Researcher: A phenylalanine on a strand of the target, the PH domain of human Niban 2, lies where the first and fourth helices of a 77-residue minibinder meet its surface.

The target sequence is: RIVFSGNLFQHQEDSKKWRNRFSLVPHNYGLVLYENKAAYERQVPPRAVINSAGYKILTSVDQYLELIGNSLPGTTAKSGSAPILKCPTQFPLILWHPYARHYYFCMMTEAEQDKWQAVLQDCIR

The starting binder is: SRVVRNLLALLTLARQYLEDIDTPESRRIARRIERIEKRAGRISDREFIREVRRLVEEHSVDIEDYREMFREILNSQ

In silico complex, binder last:
């Protein structure tokens, strides 16, 4: 039923802060985000359900900057507004999509980053 | 050091959580965290780690969701 679960931090655009989320990957694709594990256990509705189809996973500032630098001729990236540039850890994970919204996460360790990347890559195919 | 860098990252994350809670107690703890963050380059790594350890011990309930992560880093030495 659940392939993987754990905590990760998500950048919130409205507050500009990184919030801890209890996250899980169900067997049928995607990523489900809860406010915390207690909310999941009490069956509070999730904060988000993310369909992973069509997303790319980026795991470094360099990968992100390379992608946006090549994506939009005539458009300048605002360095002060890019969430990954304010990532509090060295282990970001971005779900990037050419047409849908982007999701910015980070983890505390490289091992966690590697595990999330592997699990989500399987969800993407 | 790597331990100090990891503790700083976690302090920032915990402070942002407490700022969102926004009660008098959580604001007080967030200000204490901010002071520790600002001192990181000005005090020795050993003193910094000691201050973080004391913070976690004194406020473990208030930072329950972060407590285990702090302990893992602090005990990795």

Modeller: That residue is the target's Phe9, which meets the binder's Leu13, Tyr66 and Met69. Every structure and outcome here comes from computation rather than measurement.

Researcher: True or false: Asp20Val in the starting binder would boost its predicted affinity.

Modeller: False; predicted affinity falls sharply. Asp20, on the binder's first helix, forms salt bridges with the target's Lys17 and Arg19. Valine has no charge to offer these basic side chains, which probably explains the loss, though the variant cannot be placed reliably on the target.

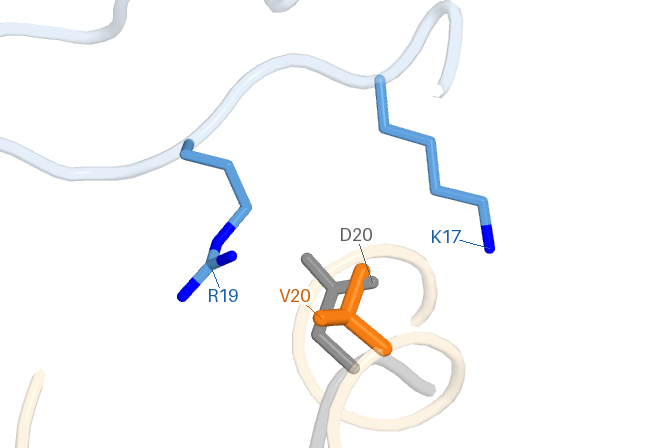
Asp20Val is shown beside target Lys17 and Arg19, with the old side chain gray, the new one orange and target residues blue. Dashes in these pictures mark polar contacts in a single prediction; a bond that most other predictions lack is treated as absent in the text.

Researcher: Imagine the starting binder with only Tyr66Val. How would its affinity compare?

Modeller: It is predicted to be lower. Tyr66, on the fourth helix, rests against the target's Phe9. The variant's binding arrangement is uncertain, but a short, branched valine is unlikely to reach as far or cover as much as an aromatic ring.

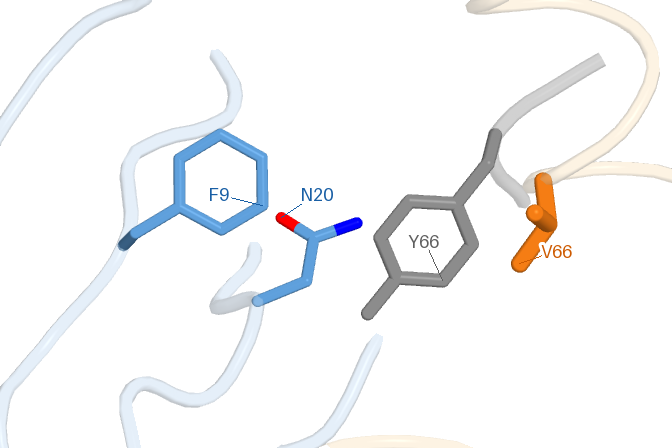
Tyr66Val is overlaid on the earlier design's pose, near target Phe9 and Asn20.

Researcher: Had the substitution been Tyr66Arg, would the binder hold on more firmly?

Modeller: No, far less firmly in the prediction, and no dependable pose emerges. Arginine has the length that valine lacks, but it replaces the ring beside target Phe9 with a flexible, charged chain. Reach alone seems insufficient.

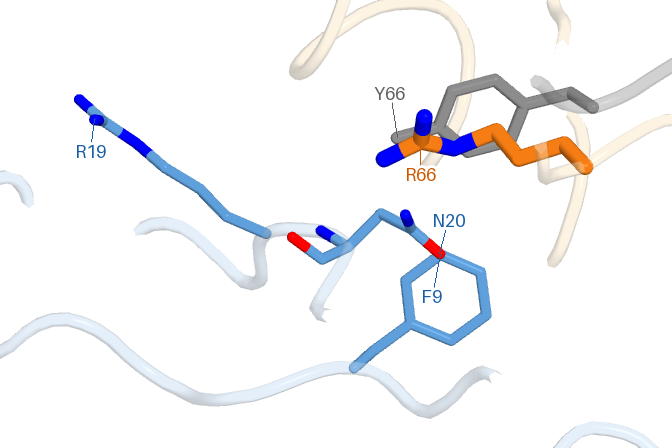
Tyr66Arg is shown with target Phe9, Arg19 and Asn20.

Researcher: True or false: Arg5Met would raise the predicted affinity.

Modeller: False; it stays about level. Arg5, on the first helix, lies against the target's Gln90 and hydrogen-bonds to it, whereas methionine only grazes it. That bond appears to contribute little. The starting binder remains the best design so far.

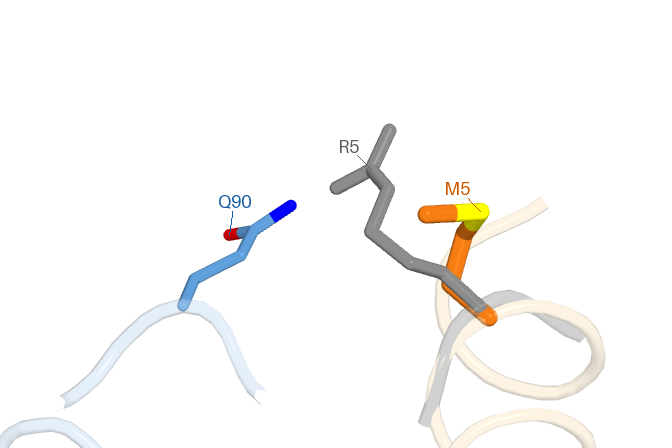
Arg5Met is shown next to target Gln90.

Researcher: Picture a version that differs only by Asn6Thr. How does it compare?

Modeller: Its computed affinity is higher. Both side chains only brush the target's Met108, so the local contact does not explain the gain. Elsewhere, binder Asp65 gains a hydrogen bond to target Asn36, while binder Ala9 loses its contact with target Thr89. Thr6 is carried forward.

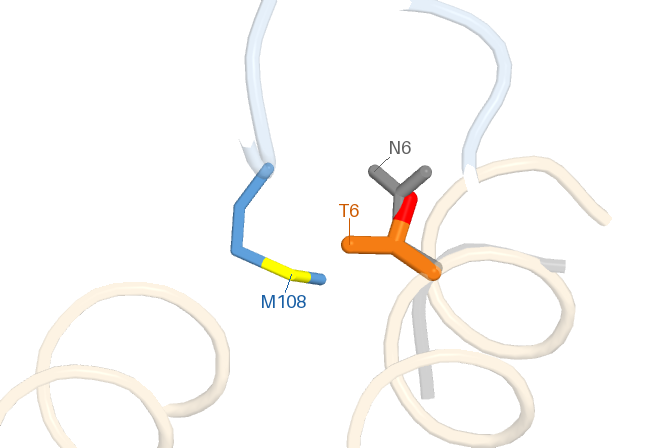
Asn6Thr is shown next to target Met108.

Researcher: With Tyr66Asn added, would that binder grip more firmly?

Modeller: No, its predicted grip is much weaker. Tyr66 here lies against both Phe9 and Asn20 of the target. The asparagine variant has no trustworthy placement, but with valine and arginine also falling short, the large ring looks like the important feature.

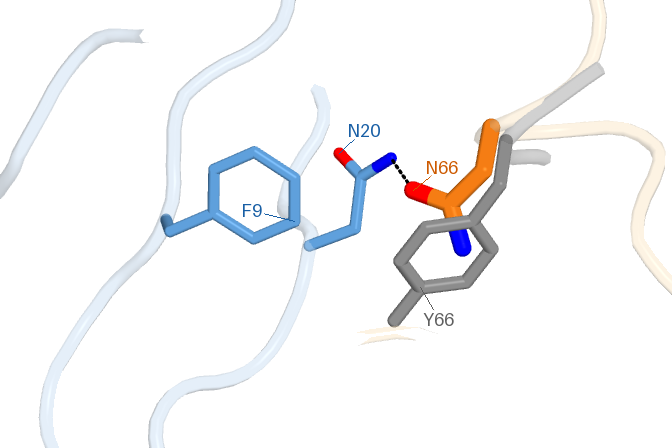
Tyr66Asn is shown with target Phe9 and Asn20.

Researcher: True or false: Tyr17Gln would strengthen predicted binding.

Modeller: False; predicted binding weakens greatly. Tyr17, on the binder's first helix, leans on the target's Arg19. Aromatic rings often pair well with arginine, and neutral glutamine may give up that packing without supplying a replacement. Its own contacts are too uncertain to describe.

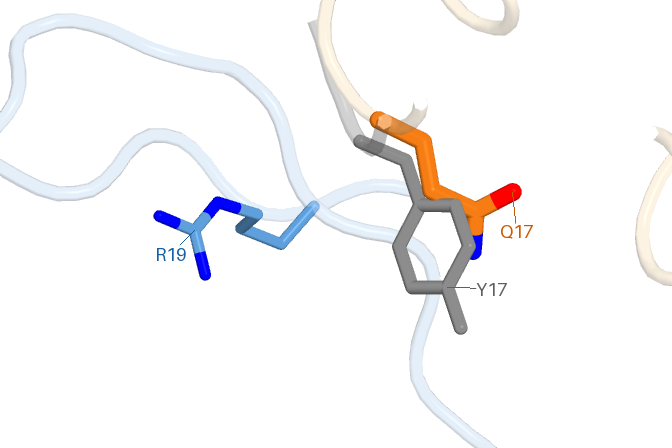
Tyr17Gln is shown beside target Arg19.

Researcher: Imagine the best design so far with just Asp65Lys. What happens to its affinity?

Modeller: It is expected to be far lower. Asp65, on the fourth helix, touches the target's Asn36 and hydrogen-bonds to it. Lysine is longer, reverses the charge and cannot accept a hydrogen bond with its charged tip. Any of these could matter, and there is no reliable structure to separate them.

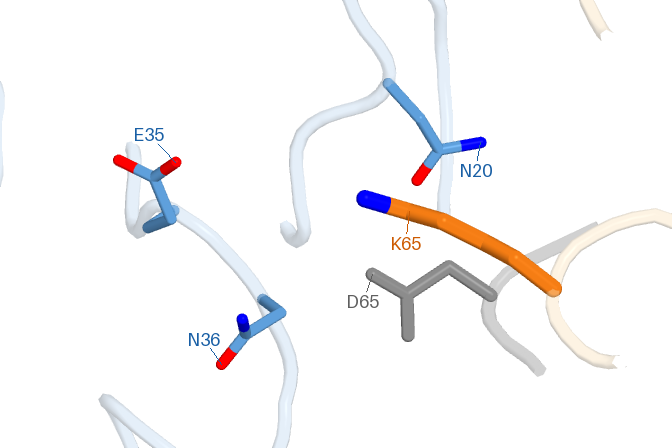
Asp65Lys is shown with target Asn20, Glu35 and Asn36.

Researcher: Had Gln16Glu been made instead, would the hold be firmer?

Modeller: No, the predicted hold is about as firm as before. Gln16, on the first helix, contacts the target's Lys17 and hydrogen-bonds to the backbone of its Trp18. Glutamate loses that bond and only skims Lys17. Attraction between the opposite charges might compensate. The substitution is not kept.

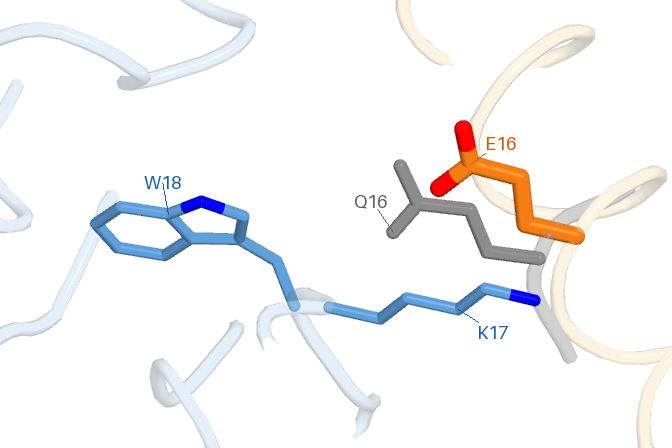
Gln16Glu is shown with target Lys17 and Trp18.

Researcher: True or false: Met69Ile would increase the computed affinity.

Modeller: False; it is roughly unchanged. Met69, on the fourth helix, sits against target Phe9. Isoleucine preserves that contact and adds target Asn7, while binder Thr6 settles against target Met108. Either hydrophobic side chain seems adequate, and the extra contacts bring no clear benefit. Met69 stays.

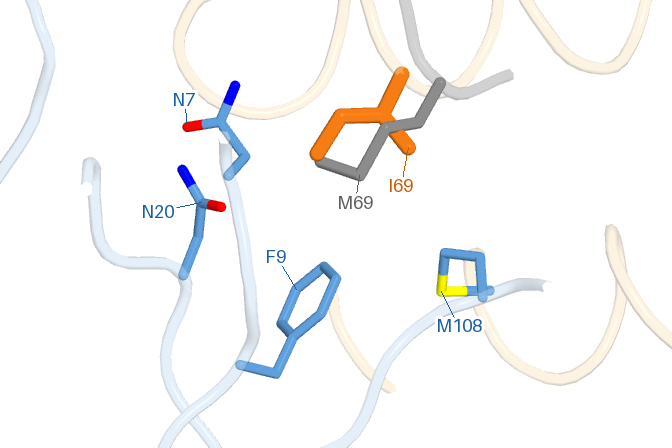
Met69Ile is shown among target Asn7, Phe9, Asn20 and Met108.

Researcher: Suppose the only difference is Gln16Asn. How would affinity compare?

Modeller: It is predicted to be much lower. Asparagine still meets target Lys17, but the hydrogen bond to the backbone of target Trp18 disappears. Glutamate loses that bond without penalty, so the contacts do not fully explain this result. Length may matter, since glutamine and glutamate are both a carbon longer, as may asparagine's poorer fit in helices.

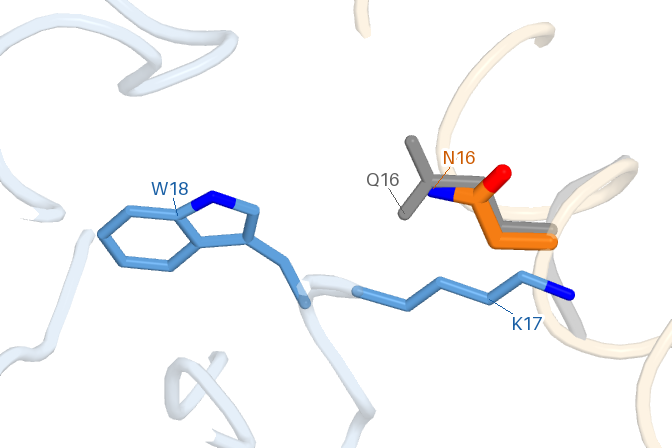
Gln16Asn is shown with target Lys17 and Trp18.

Researcher: Would the binder hold the target more firmly with Tyr17Glu?

Modeller: Yes, more firmly by the prediction. Tyrosine's packing against target Arg19 gives way to glancing contact with Arg19 and Asn20. Since the similarly sized glutamine does poorly, a negative charge near that arginine is a plausible cause.

The wider interface also shifts. Binder Leu10 gains contact with target Phe9, binder Met69 reaches target Asn7, and binder Asp65 makes a backbone hydrogen bond with target Asn20. Meanwhile, binder Gln16 lets go of target Lys17 and Trp18, and binder Glu19 loses its salt bridge to that lysine. Glu17 joins Thr6 in the best design so far.

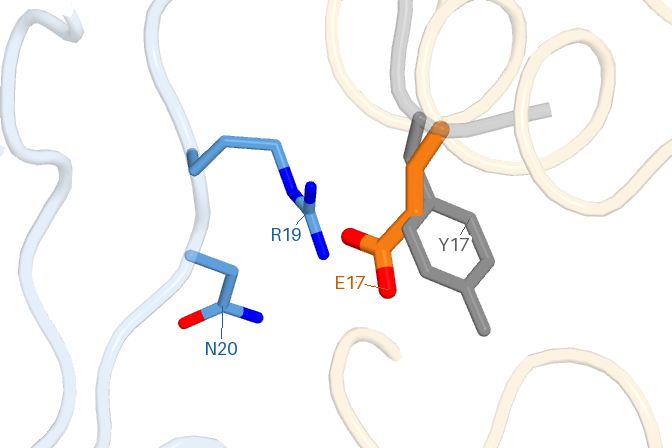
Tyr17Glu is shown beside target Arg19 and Asn20.

Researcher: True or false: Thr6Glu would boost this design's predicted affinity.

Modeller: False; it drops steeply. Thr6 now nestles against the target's Met108. A longer, charged side chain probably suits that nonpolar neighbour poorly, although the prediction leaves the variant's position unresolved.

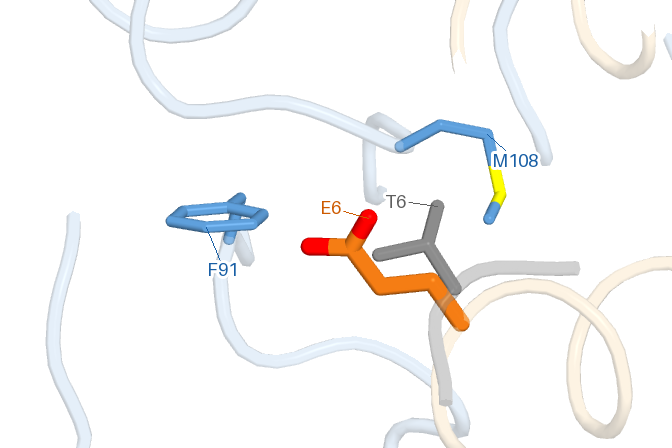
Thr6Glu is shown with target Phe91 and Met108.

Researcher: Imagine changing only Glu17His. Where does affinity stand?

Modeller: Lower, as computed. Histidine rests against target Arg19, which glutamate only brushes, and binder Asp65 regains its hydrogen bond to target Asn36. Closer contact apparently does not make up for losing the negative charge, so Glu17 stays.

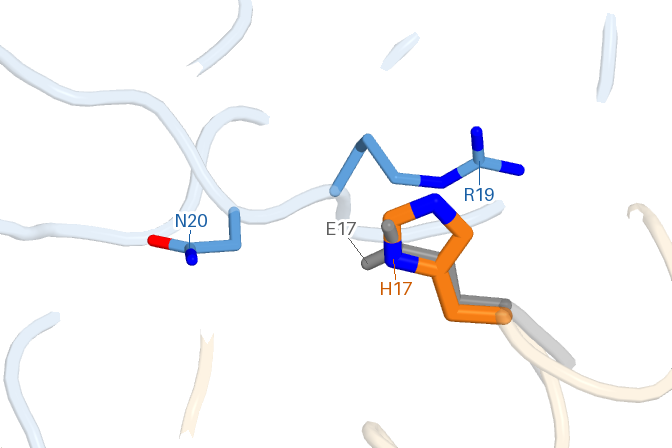
Glu17His is shown beside target Arg19 and Asn20.

Researcher: Had the trial been Leu13Phe, would the binder hold more tightly?

Modeller: No, it is predicted to hold far more loosely. Leu13, on the first helix, fits among the target's Phe9, Trp18 and Pro88. Phenylalanine is also hydrophobic, but bulkier and more rigid, and the variant finds no convincing pose. The space may be too tight for a ring.

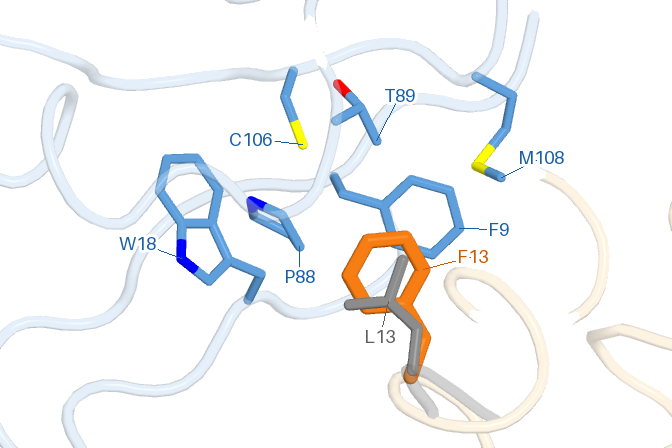
Leu13Phe is shown among target Phe9, Trp18, Pro88, Thr89, Cys106 and Met108.

Researcher: True or false: Arg67Met would raise the predicted affinity.

Modeller: True, predicted affinity goes up. Neither residue at this fourth-helix position keeps a consistent contact with the target, so the effect is presumably indirect. Binder Glu17 now forms a salt bridge with target Arg19. Binder Asp65 gains contact with target Asn7 and exchanges its backbone hydrogen bond with target Asn20 for another hydrogen bond to that residue. Met67 is carried forward.

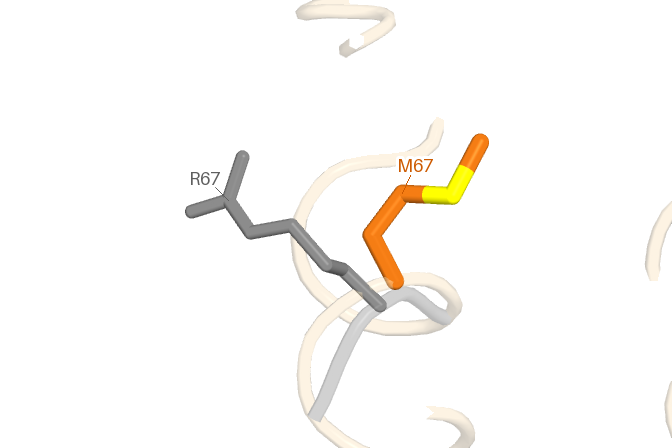
Arg67Met is shown with no target residue close enough to be drawn.

Researcher: Picture that design with Thr6Tyr as its only change. How does it compare?

Modeller: Its modelled affinity is far lower. Threonine fits against target Met108, while the tyrosine variant cannot be positioned with confidence. Together with the glutamate result, this suggests limited room at position 6.

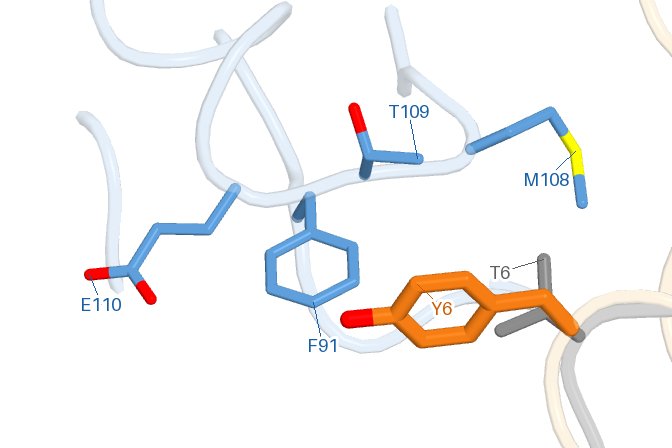
Thr6Tyr is shown with target Phe91, Met108, Thr109 and Glu110.

Researcher: If Glu17Tyr restored the tyrosine, now alongside Met67, would the hold be firmer?

Modeller: No, the predicted hold is less firm. The salt bridge to target Arg19 becomes a packing contact. Glutamate is thus preferred even though it lies near the target's like-charged Glu35.

With tyrosine, the binder's Ala9, Leu13 and Gln16 regain contact with the target's Thr89, Trp18 and Lys17, respectively. In exchange, the binder's Thr6, Leu10 and Asp65 lose their packing against the target's Met108, Phe9 and Asn7. Position 17 seems to influence how the whole binder sits, and Glu17 is retained.

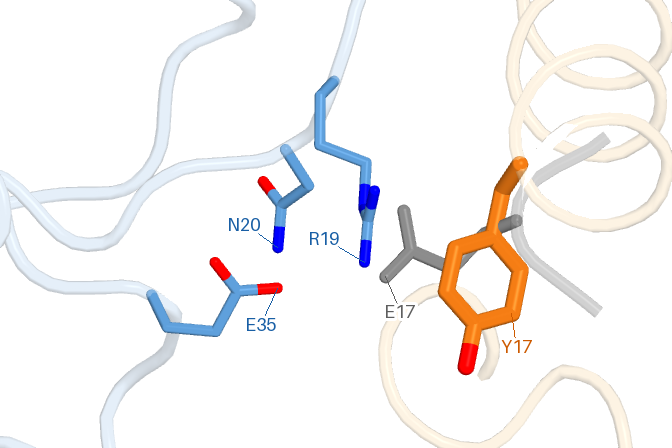
Glu17Tyr is shown with target Arg19, Asn20 and Glu35.

Researcher: Which design ranks highest overall?

Modeller: The one combining Asn6Thr, Tyr17Glu and Arg67Met. It is predicted to bind far better than the start, and its interface is modelled with confidence.

Its sequence is: SRVVRTLLALLTLARQELEDIDTPESRRIARRIERIEKRAGRISDREFIREVRRLVEEHSVDIEDYMEMFREILNSQ

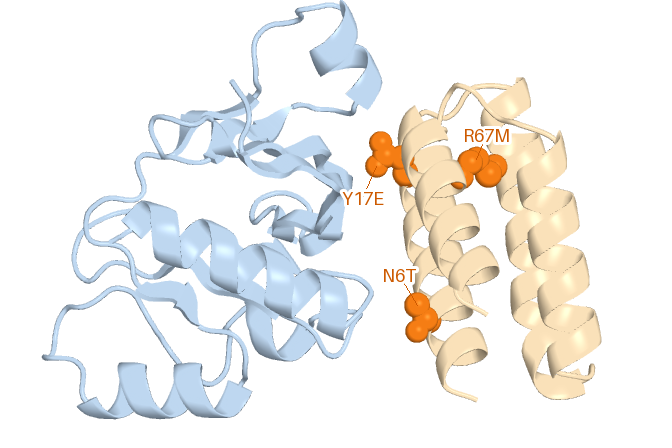
The final complex is shown with the target pale blue, the binder pale orange and the side chains from Asn6Thr, Tyr17Glu and Arg67Met as orange spheres.

Researcher: What does this target want from a binder?

Modeller: The predictions favor hydrophobic packing around target Phe9, supplied by the binder's Leu10, Leu13, Tyr66 and Met69. They prefer leucine to phenylalanine at 13 and tyrosine to every alternative tried at 66, while 69 accepts methionine or isoleucine. Beside target Met108, they favor a compact threonine at binder position 6.

Around that core, they favor acidic binder residues: Glu17 for target Arg19, Asp20 for target Lys17, and Asp65 for hydrogen bonds to target Asn20 and the backbone of target Lys37. Methionine is preferred to arginine at 67, apparently indirectly.

They disfavor long or bulky side chains at 6, asparagine at 16, losing the ring at 66, and removing or reversing the negative charge at 17, 20 or 65.